# Side-chain swaps in a minibinder for an ArsR family regulator

The target is an ArsR family transcriptional regulator from Candidatus Verstraetearchaeota.

Target sequence: MDDKEFSNVAPLDLVILDLLRKKDGSLKDNELFEMLKTMIKDISYSKLNKALMKLELRGKINVSSLKKERLITLKSKEA

Starting binder sequence: PSDAERRALLVALMVRIVRLLDPGVPPDEALRLAERFIDRSPPEKIEGWIRFFAEQDPEVARLYRRVVD

Co-folded model of the target and the binder:
Amino acid sequence: MDDKEFSNVAPLDLVILDLLRKKDGSLKDNELFEMLKTMIKDISYSKLNKALMKLELRGKINVSSLKKERLITLKSKEA
Amino acid sequence: PSDAERRALLVALMVRIVRLLDPGVPPDEALRLAERFIDRSPPEKIEGWIRFFAEQDPEVARLYRRVVD
Repeated sequence: MDDKEFSNVAPLDLVILDLLRKKDGSLKDNELFEMLKTMIKDISYSKLNKALMKLELRGKINVSSLKKERLITLKSKEA
Repeated sequence: PSDAERRALLVALMVRIVRLLDPGVPPDEALRLAERFIDRSPPEKIEGWIRFFAEQDPEVARLYRRVVD
């Protein structure tokens, strides 16, 4: 039962969702990246984009363009 | 290319991106996720994501060139 836990590091996807929740459901992408840099030593823009795309494909977030920035917003579950 | 052909190419390209991100996803689910994303997203968002992945995967780059031709 306890053997199915990820060992000591939360998946990046879950960390992103938690940060969004703490920030009232939205963050600019540069703000999110800076927060992740303080928490995760090997974070890169490539890893962030892959995680964001996974979350958006699954309908957990929306990534919208604001001129030179992106806004990442937490989506409510359908229903 | 026609609008239908362009969409089919974009869907195929997005299926590849889904499988790159999640290799274990069943083919039917990858298609569903790709189609949903294409249908719900503005064109500039779709192209922005594709360009990011095209820089890292030659097949995405090759497929995208067919879309823009």

Every structure and binding effect described here is a computer prediction, not a measurement.

## Step 1: L33N/F53Y

Quick sanity check on L33N/F53Y against the starting design: predicted gain, loss, or wash?

Result: A large loss. In binder helix 2, Leu33 packs against target Arg58, whereas the polar Asn33 touches Leu57 instead. In helix 3, Tyr53 keeps Phe53's contact with target Met53. The binder also loses its Glu29 salt bridge to Arg58 and its Phe37 contact with Met53. Added polarity may suit this greasy patch poorly, and the start remains the running best.

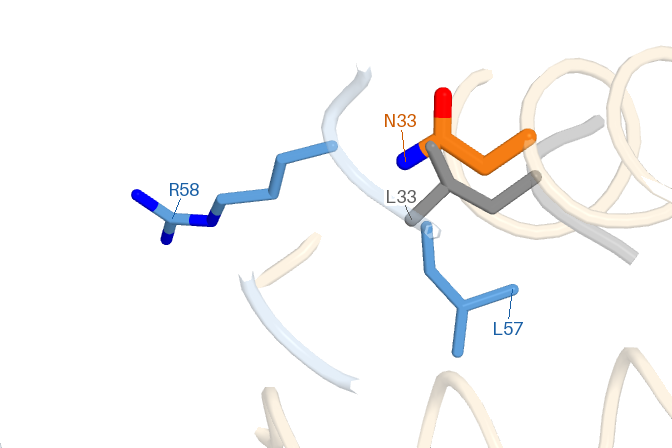
L33N beside target Leu57 and Arg58, with the old side chain gray, the new one orange and target residues blue. The close-ups each come from a single predicted structure, whose polar contacts are dashed; the description keeps to bonds found in a majority of the models.

## Step 2: R36H/K45T

Would the R36H/K45T variant be preferred over the running best for engaging the target?

Result: No, the running best is predicted to bind far better. Lys45, in binder helix 3, forms a salt bridge with target Glu56 and hydrogen bonds to Asn62 and the Val63 backbone. Short, neutral Thr45 only grazes that site. Helix 2's Arg36 has little contact to lose, so the missing lysine network is the likelier cause.

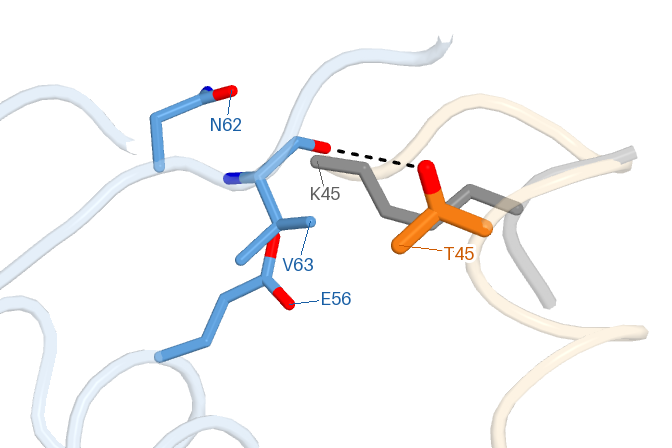
K45T with target Glu56, Asn62 and Val63.

## Step 3: V18L/R36M

If V18L/R36M were the only difference from the running best, would predicted binding remain the same?

Result: No, it would decrease. In binder helix 1, Leu18 rests on target Leu57 just as Val18 does, while Met36 makes no lasting contact. Binder Ile17 gains a contact with target Met53 and Phe37 loses one. The bulkier leucine may shift the packing, but neither swap is tested alone.

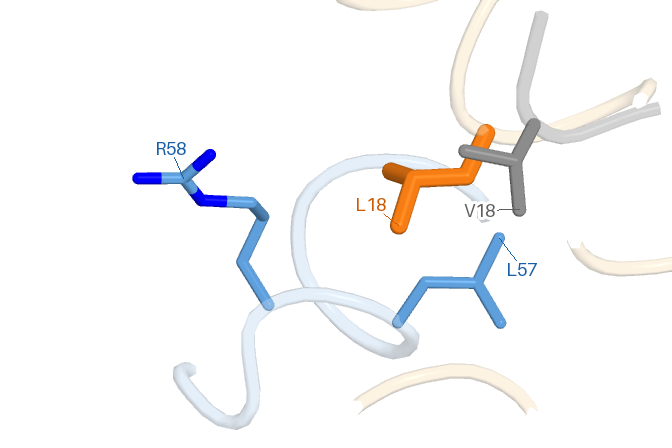
V18L near target Leu57 and Arg58.

## Step 4: L21Q/L33W

Is L21Q/L33W a predicted gain, loss, or wash?

Result: A large loss. Leu21, in binder helix 1, lies across target Lys50, Met53 and Lys54, where it can cover both the methionine and the lysines' hydrocarbon stems. Polar Gln21 keeps only Lys50. Trp33 still meets target Arg58, but binder Glu29 loses its salt bridge there. Both changes could contribute.

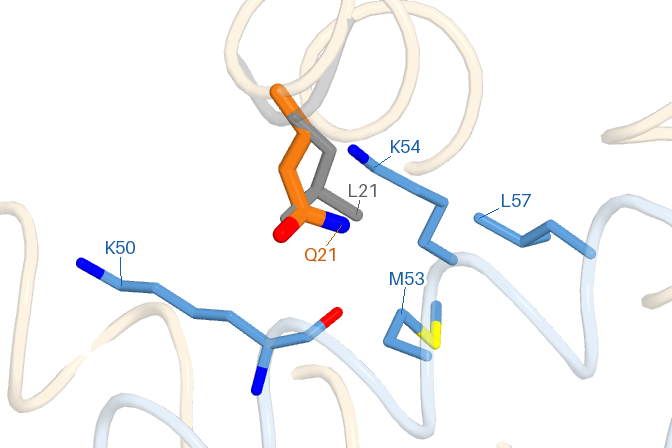
L21Q with target Lys50, Met53, Lys54 and Leu57.

## Step 5: L21Y/F37H

Would L21Y/F37H be favored over the running best?

Result: No, the running best is predicted to bind far better. Binder Leu21 and helix 2's Phe37 both normally touch target Met53, with Phe37 also covering Glu56 and Leu57. The variant cannot be placed reliably on the target, so its contacts are unknown. A bulkier ring at 21 and a more polar one at 37 plausibly disrupt this hydrophobic center.

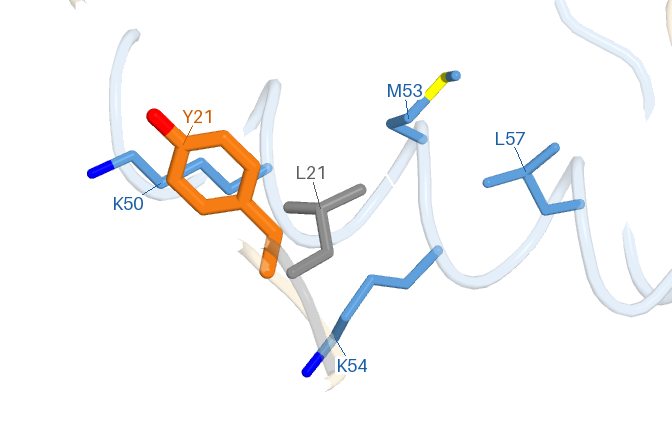
L21Y with target Lys50, Met53, Lys54 and Leu57.

## Step 6: R36Y/F37R

With R36Y/F37R as the only change, would predicted binding hold steady?

Result: No, it would fall sharply. Binder Arg37 touches target Leu57 and hydrogen bonds to the Glu56 backbone, but gives up Phe37's contact with Met53. Tyr36 finds no steady partner, and binder Lys45 stops packing against Glu56. A new hydrogen bond seems a poor trade for the ring's nonpolar surface.

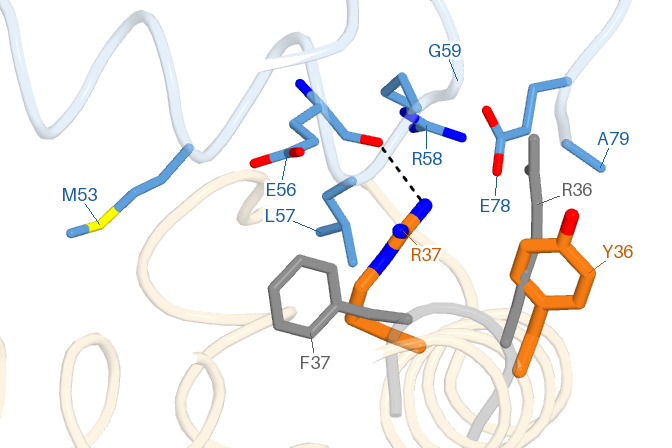
F37R and R36Y near target Met53, Glu56, Leu57 and Arg58.

## Step 7: E35A/I50A

Quick check on E35A/I50A: predicted gain, loss, or wash?

Result: A gain, and this variant becomes the running best. Neither binder position, 35 in helix 2 or 50 in helix 3, holds a steady target contact before or after. Binder Arg32 no longer sits near the like-charged target Arg58, but that also happens in several losing variants. Alanine favors helices and may help the binder settle, though the contacts do not explain the gain.

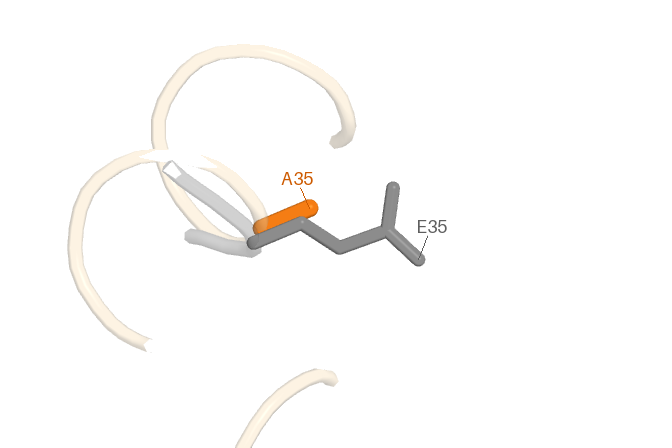
E35A, with no target residue close enough to be drawn.

## Step 8: D22N/R36I

Would D22N/R36I be preferred over the running best, which now carries Ala35 and Ala50?

Result: No, the running best is predicted to bind better. Asp22, in a binder loop, forms a salt bridge with target Arg58, which neutral Asn22 reduces to a hydrogen bond. Binder Glu29 loses its bridge to Arg58 too. Arg36 now hydrogen bonds to the target's Leu57 backbone, something an isoleucine side chain cannot do. These combined polar losses probably account for the decline.

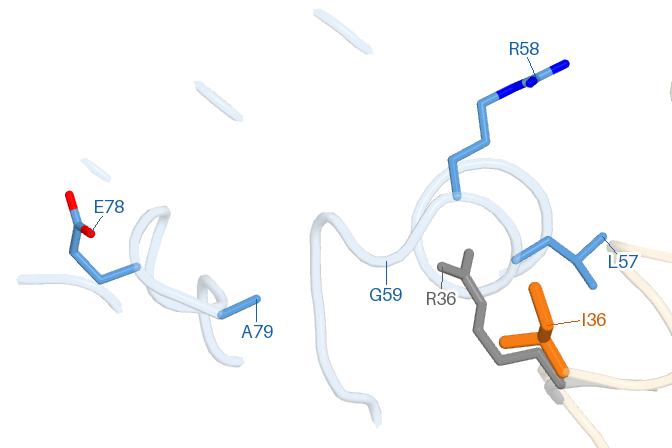
R36I near target Leu57, Arg58 and Gly59.

## Step 9: M14F/F37I

If only M14F/F37I were introduced, would predicted binding stay the same?

Result: No, it would decrease. In binder helix 1, Phe14 packs against target Met53, which Met14 only brushes. Ile37 retains all of Phe37's target partners: Met53, Glu56 and Leu57. The contacts offer no clear explanation, although a smaller, branched side chain may cover that surface less well than a flat ring.

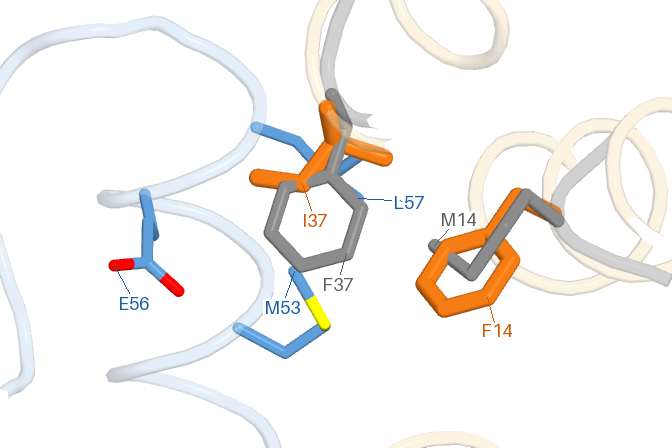
F37I and M14F with target Met53, Glu56 and Leu57.

## Step 10: E29M/K45H

Does E29M/K45H come out as a predicted gain, loss, or wash?

Result: A loss. Met29, in binder helix 2, gives up Glu29's salt bridge to target Arg58. His45 still hydrogen bonds to target Glu56 and the Val63 backbone, but lacks lysine's salt bridge and its bond to Asn62. Shorter and mostly neutral, histidine appears to be only a partial substitute.

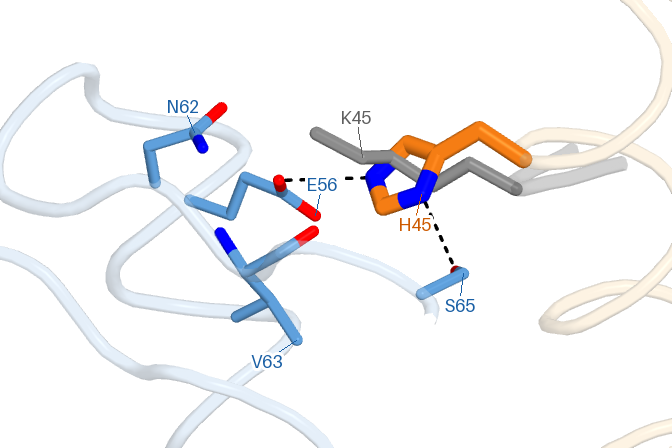
K45H with target Glu56, Asn62, Val63 and Ser65.

## Step 11: I17W/F37V

Would the I17W/F37V variant engage the target better than the running best?

Result: No, it is predicted to bind far worse. Ile17, in binder helix 1, only skims target Met53 and Leu57, while Phe37 rests on both. No dependable binding arrangement emerges for the variant. Tryptophan may crowd the patch, valine may leave a gap, or both.

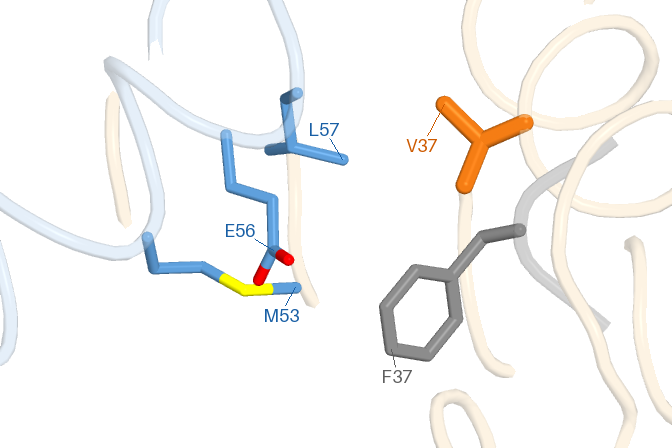
F37V with target Met53, Glu56 and Leu57.

## Step 12: E29S/R36S

If E29S/R36S were the sole difference, would predicted binding remain the same?

Result: Yes, roughly, so the running best stays. The serines give up binder Glu29's salt bridge to target Arg58 and Arg36's hydrogen bond to the Leu57 backbone. However, binder Arg40 now bonds to the backbone of target Glu56 and Leu57, perhaps compensating. The Glu29 bridge looks dispensable, which points toward Lys45 as the costlier loss in step 10.

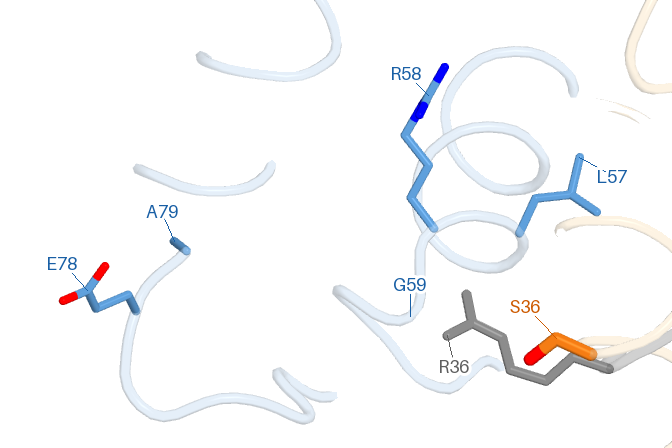
R36S near target Leu57, Arg58 and Gly59.

## Step 13: R36L/W49Y

Quick sanity check on R36L/W49Y: predicted gain, loss, or wash?

Result: A large loss. Trp49, in binder helix 3, packs against target Asn49, Leu52, Met53 and Val63 and hydrogen bonds to Glu56. Tyr49 keeps that bond but packs only on Met53, suggesting that one ring cannot fill the site. Leu36 drops Arg36's backbone bond, and binder Leu21, Phe37 and Lys45 each lose a contact.

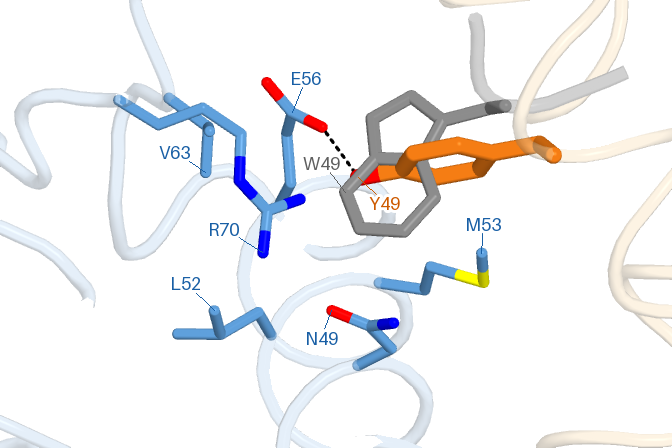
W49Y with target Asn49, Leu52, Met53, Glu56 and Val63.

## Step 14: M14F/E55R

Would M14F/E55R be preferred over the running best?

Result: Yes, it is predicted to bind better and becomes the running best. Binder Phe14 turns methionine's glancing touch into real packing against target Met53. Position 55, in helix 3, has no steady contact as either residue, and the binder's Glu29 bridge to target Arg58 disappears. The added ring is a plausible cause, which would implicate F37I in step 9, but the charge reversal at 55 may also matter.

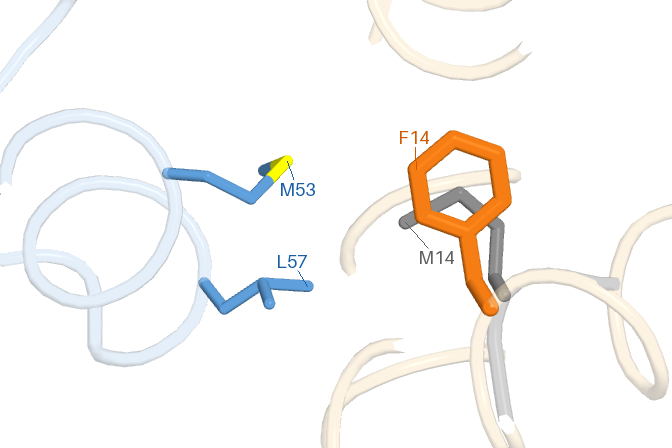
M14F with target Met53 and Leu57.

## Step 15: S2G/V18G

If S2G/V18G were added to the running best, now including Phe14 and Arg55, would predicted binding remain the same?

Result: Yes, approximately, and the swaps are not kept. Position 2, in the binder's opening loop, has no steady contact either way. Gly18 gives up most of Val18's contact with target Leu57, and binder Asp22 loses a salt bridge that the running best makes to Lys54. Neither contact seems essential here.

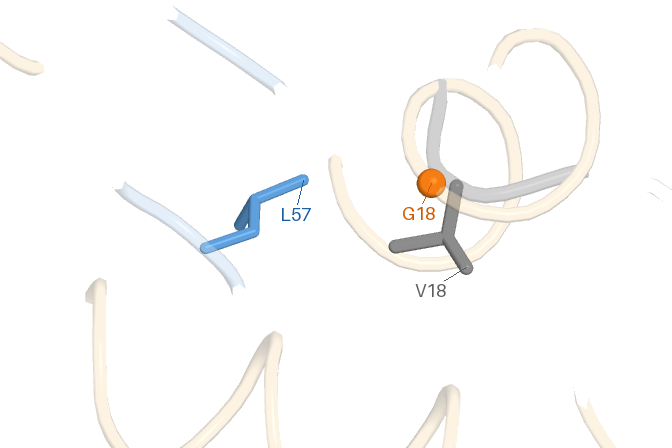
V18G beside target Leu57.

## Step 16: P26S/R65A

Is P26S/R65A a predicted gain, loss, or wash?

Result: A wash, leaving the running best in place. Binder Pro26 lies in a loop and Arg65 in helix 4. Neither they nor their replacements contact the target steadily, which is consistent with the lack of effect.

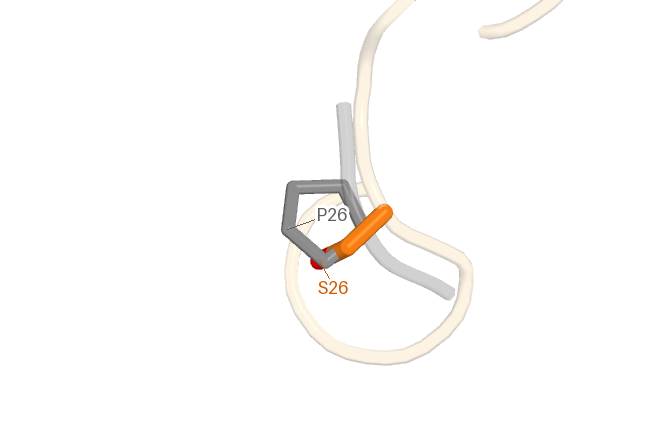
P26S, with no target residue near enough to be drawn.

## Step 17: V18I/F52H

Would V18I/F52H be favored over the running best?

Result: No, the running best is predicted to bind better. Ile18 preserves Val18's contact with target Leu57. In binder helix 3, Phe52 lies against target Ser46 and Asn49, but the smaller, more polar His52 keeps only Asn49. Binder Asp22 also loses its bridge to Lys54, as it does harmlessly in step 15. Reduced coverage at 52 is a reasonable suspect, though extra bulk at 18 may contribute.

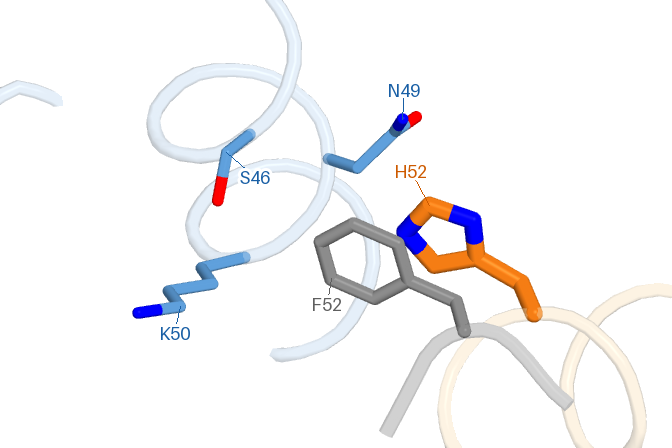
F52H with target Ser46, Asn49 and Lys50.

## Step 18: F14W/R36S

With F14W/R36S as the only difference, would predicted binding be unchanged?

Result: No, it would decrease. Binder Trp14 reaches target Leu57 as well as Met53, while Asp22 stops packing against Lys54. Ser36 loses Arg36's backbone bond, and binder Arg40 again steps in. Since R36S is tolerated in step 12, tryptophan may be too bulky, but the backgrounds differ and the contacts do not settle it.

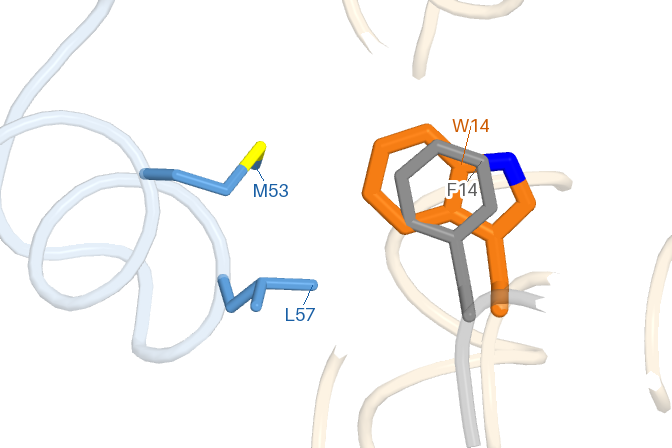
F14W with target Met53 and Leu57.

## Step 19: F52Y/F53Q

Quick check on F52Y/F53Q: predicted gain, loss, or wash?

Result: A large loss. Binder Tyr52 keeps target Asn49 but loses Ser46. Phe53 in the running best covers target Lys50 and Met53, whereas Gln53 touches only Met53. Binder Val18, Asp22 and Phe37 lose contacts too, while Ile17 and Leu33 gain some. Making both helix 3 positions more polar appears to unsettle the wider interface.

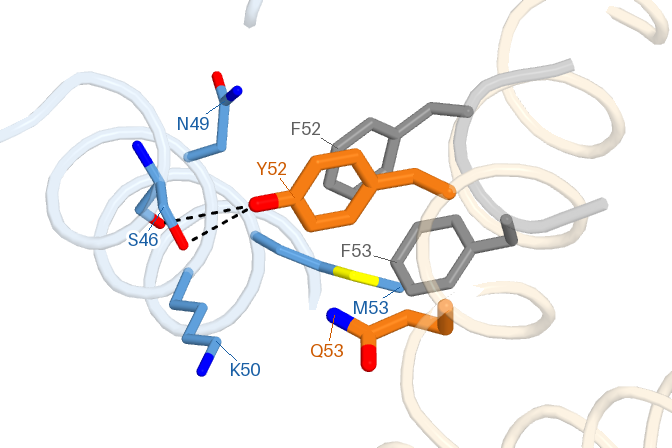
F52Y and F53Q with target Ser46, Asn49, Lys50 and Met53.

## What this target wants from a binder

The best design overall comes from step 14. It carries M14F/E35A/I50A/E55R and is predicted to bind far better than the start.

Final binder sequence: PSDAERRALLVALFVRIVRLLDPGVPPDEALRLAARFIDRSPPEKIEGWARFFARQDPEVARLYRRVVD

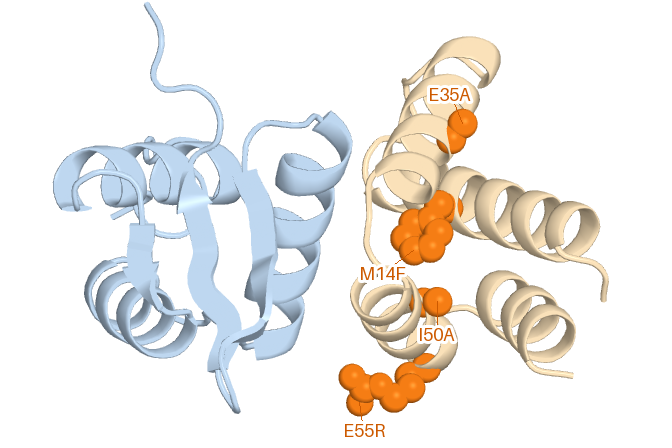
The final complex, with the target pale blue, the binder pale orange and side chains that differ from the start as orange spheres.

Because the swaps come in pairs, each position's role is an inference. The predictions favor a hydrophobic cluster around target Met53: leucine at binder position 21, phenylalanine at 14, 37 and 53, and tryptophan at 49. Trp49 also reaches target Leu52 and Val63 and hydrogen bonds to Glu56, while Phe52 extends the coverage to Ser46 and Asn49.

Around this cluster, they favor a long, positive lysine at binder position 45 for target Glu56, Asn62 and Val63, and an acidic Asp22 facing target Lys54 and Arg58. Binder Arg36 bonds to the target's Leu57 backbone, although Arg40 can apparently stand in. Binder Glu29 and the Val18 side chain look expendable, and the alanines at 35 and 50 accompany a predicted gain without steady target contact.

The predictions disfavor polar replacements in the cluster, smaller side chains at binder positions 37 and 49, and loss of the charge at 45. Extra bulk is no sure remedy, since every variant with an added tryptophan or a larger residue at 18 is predicted to bind worse.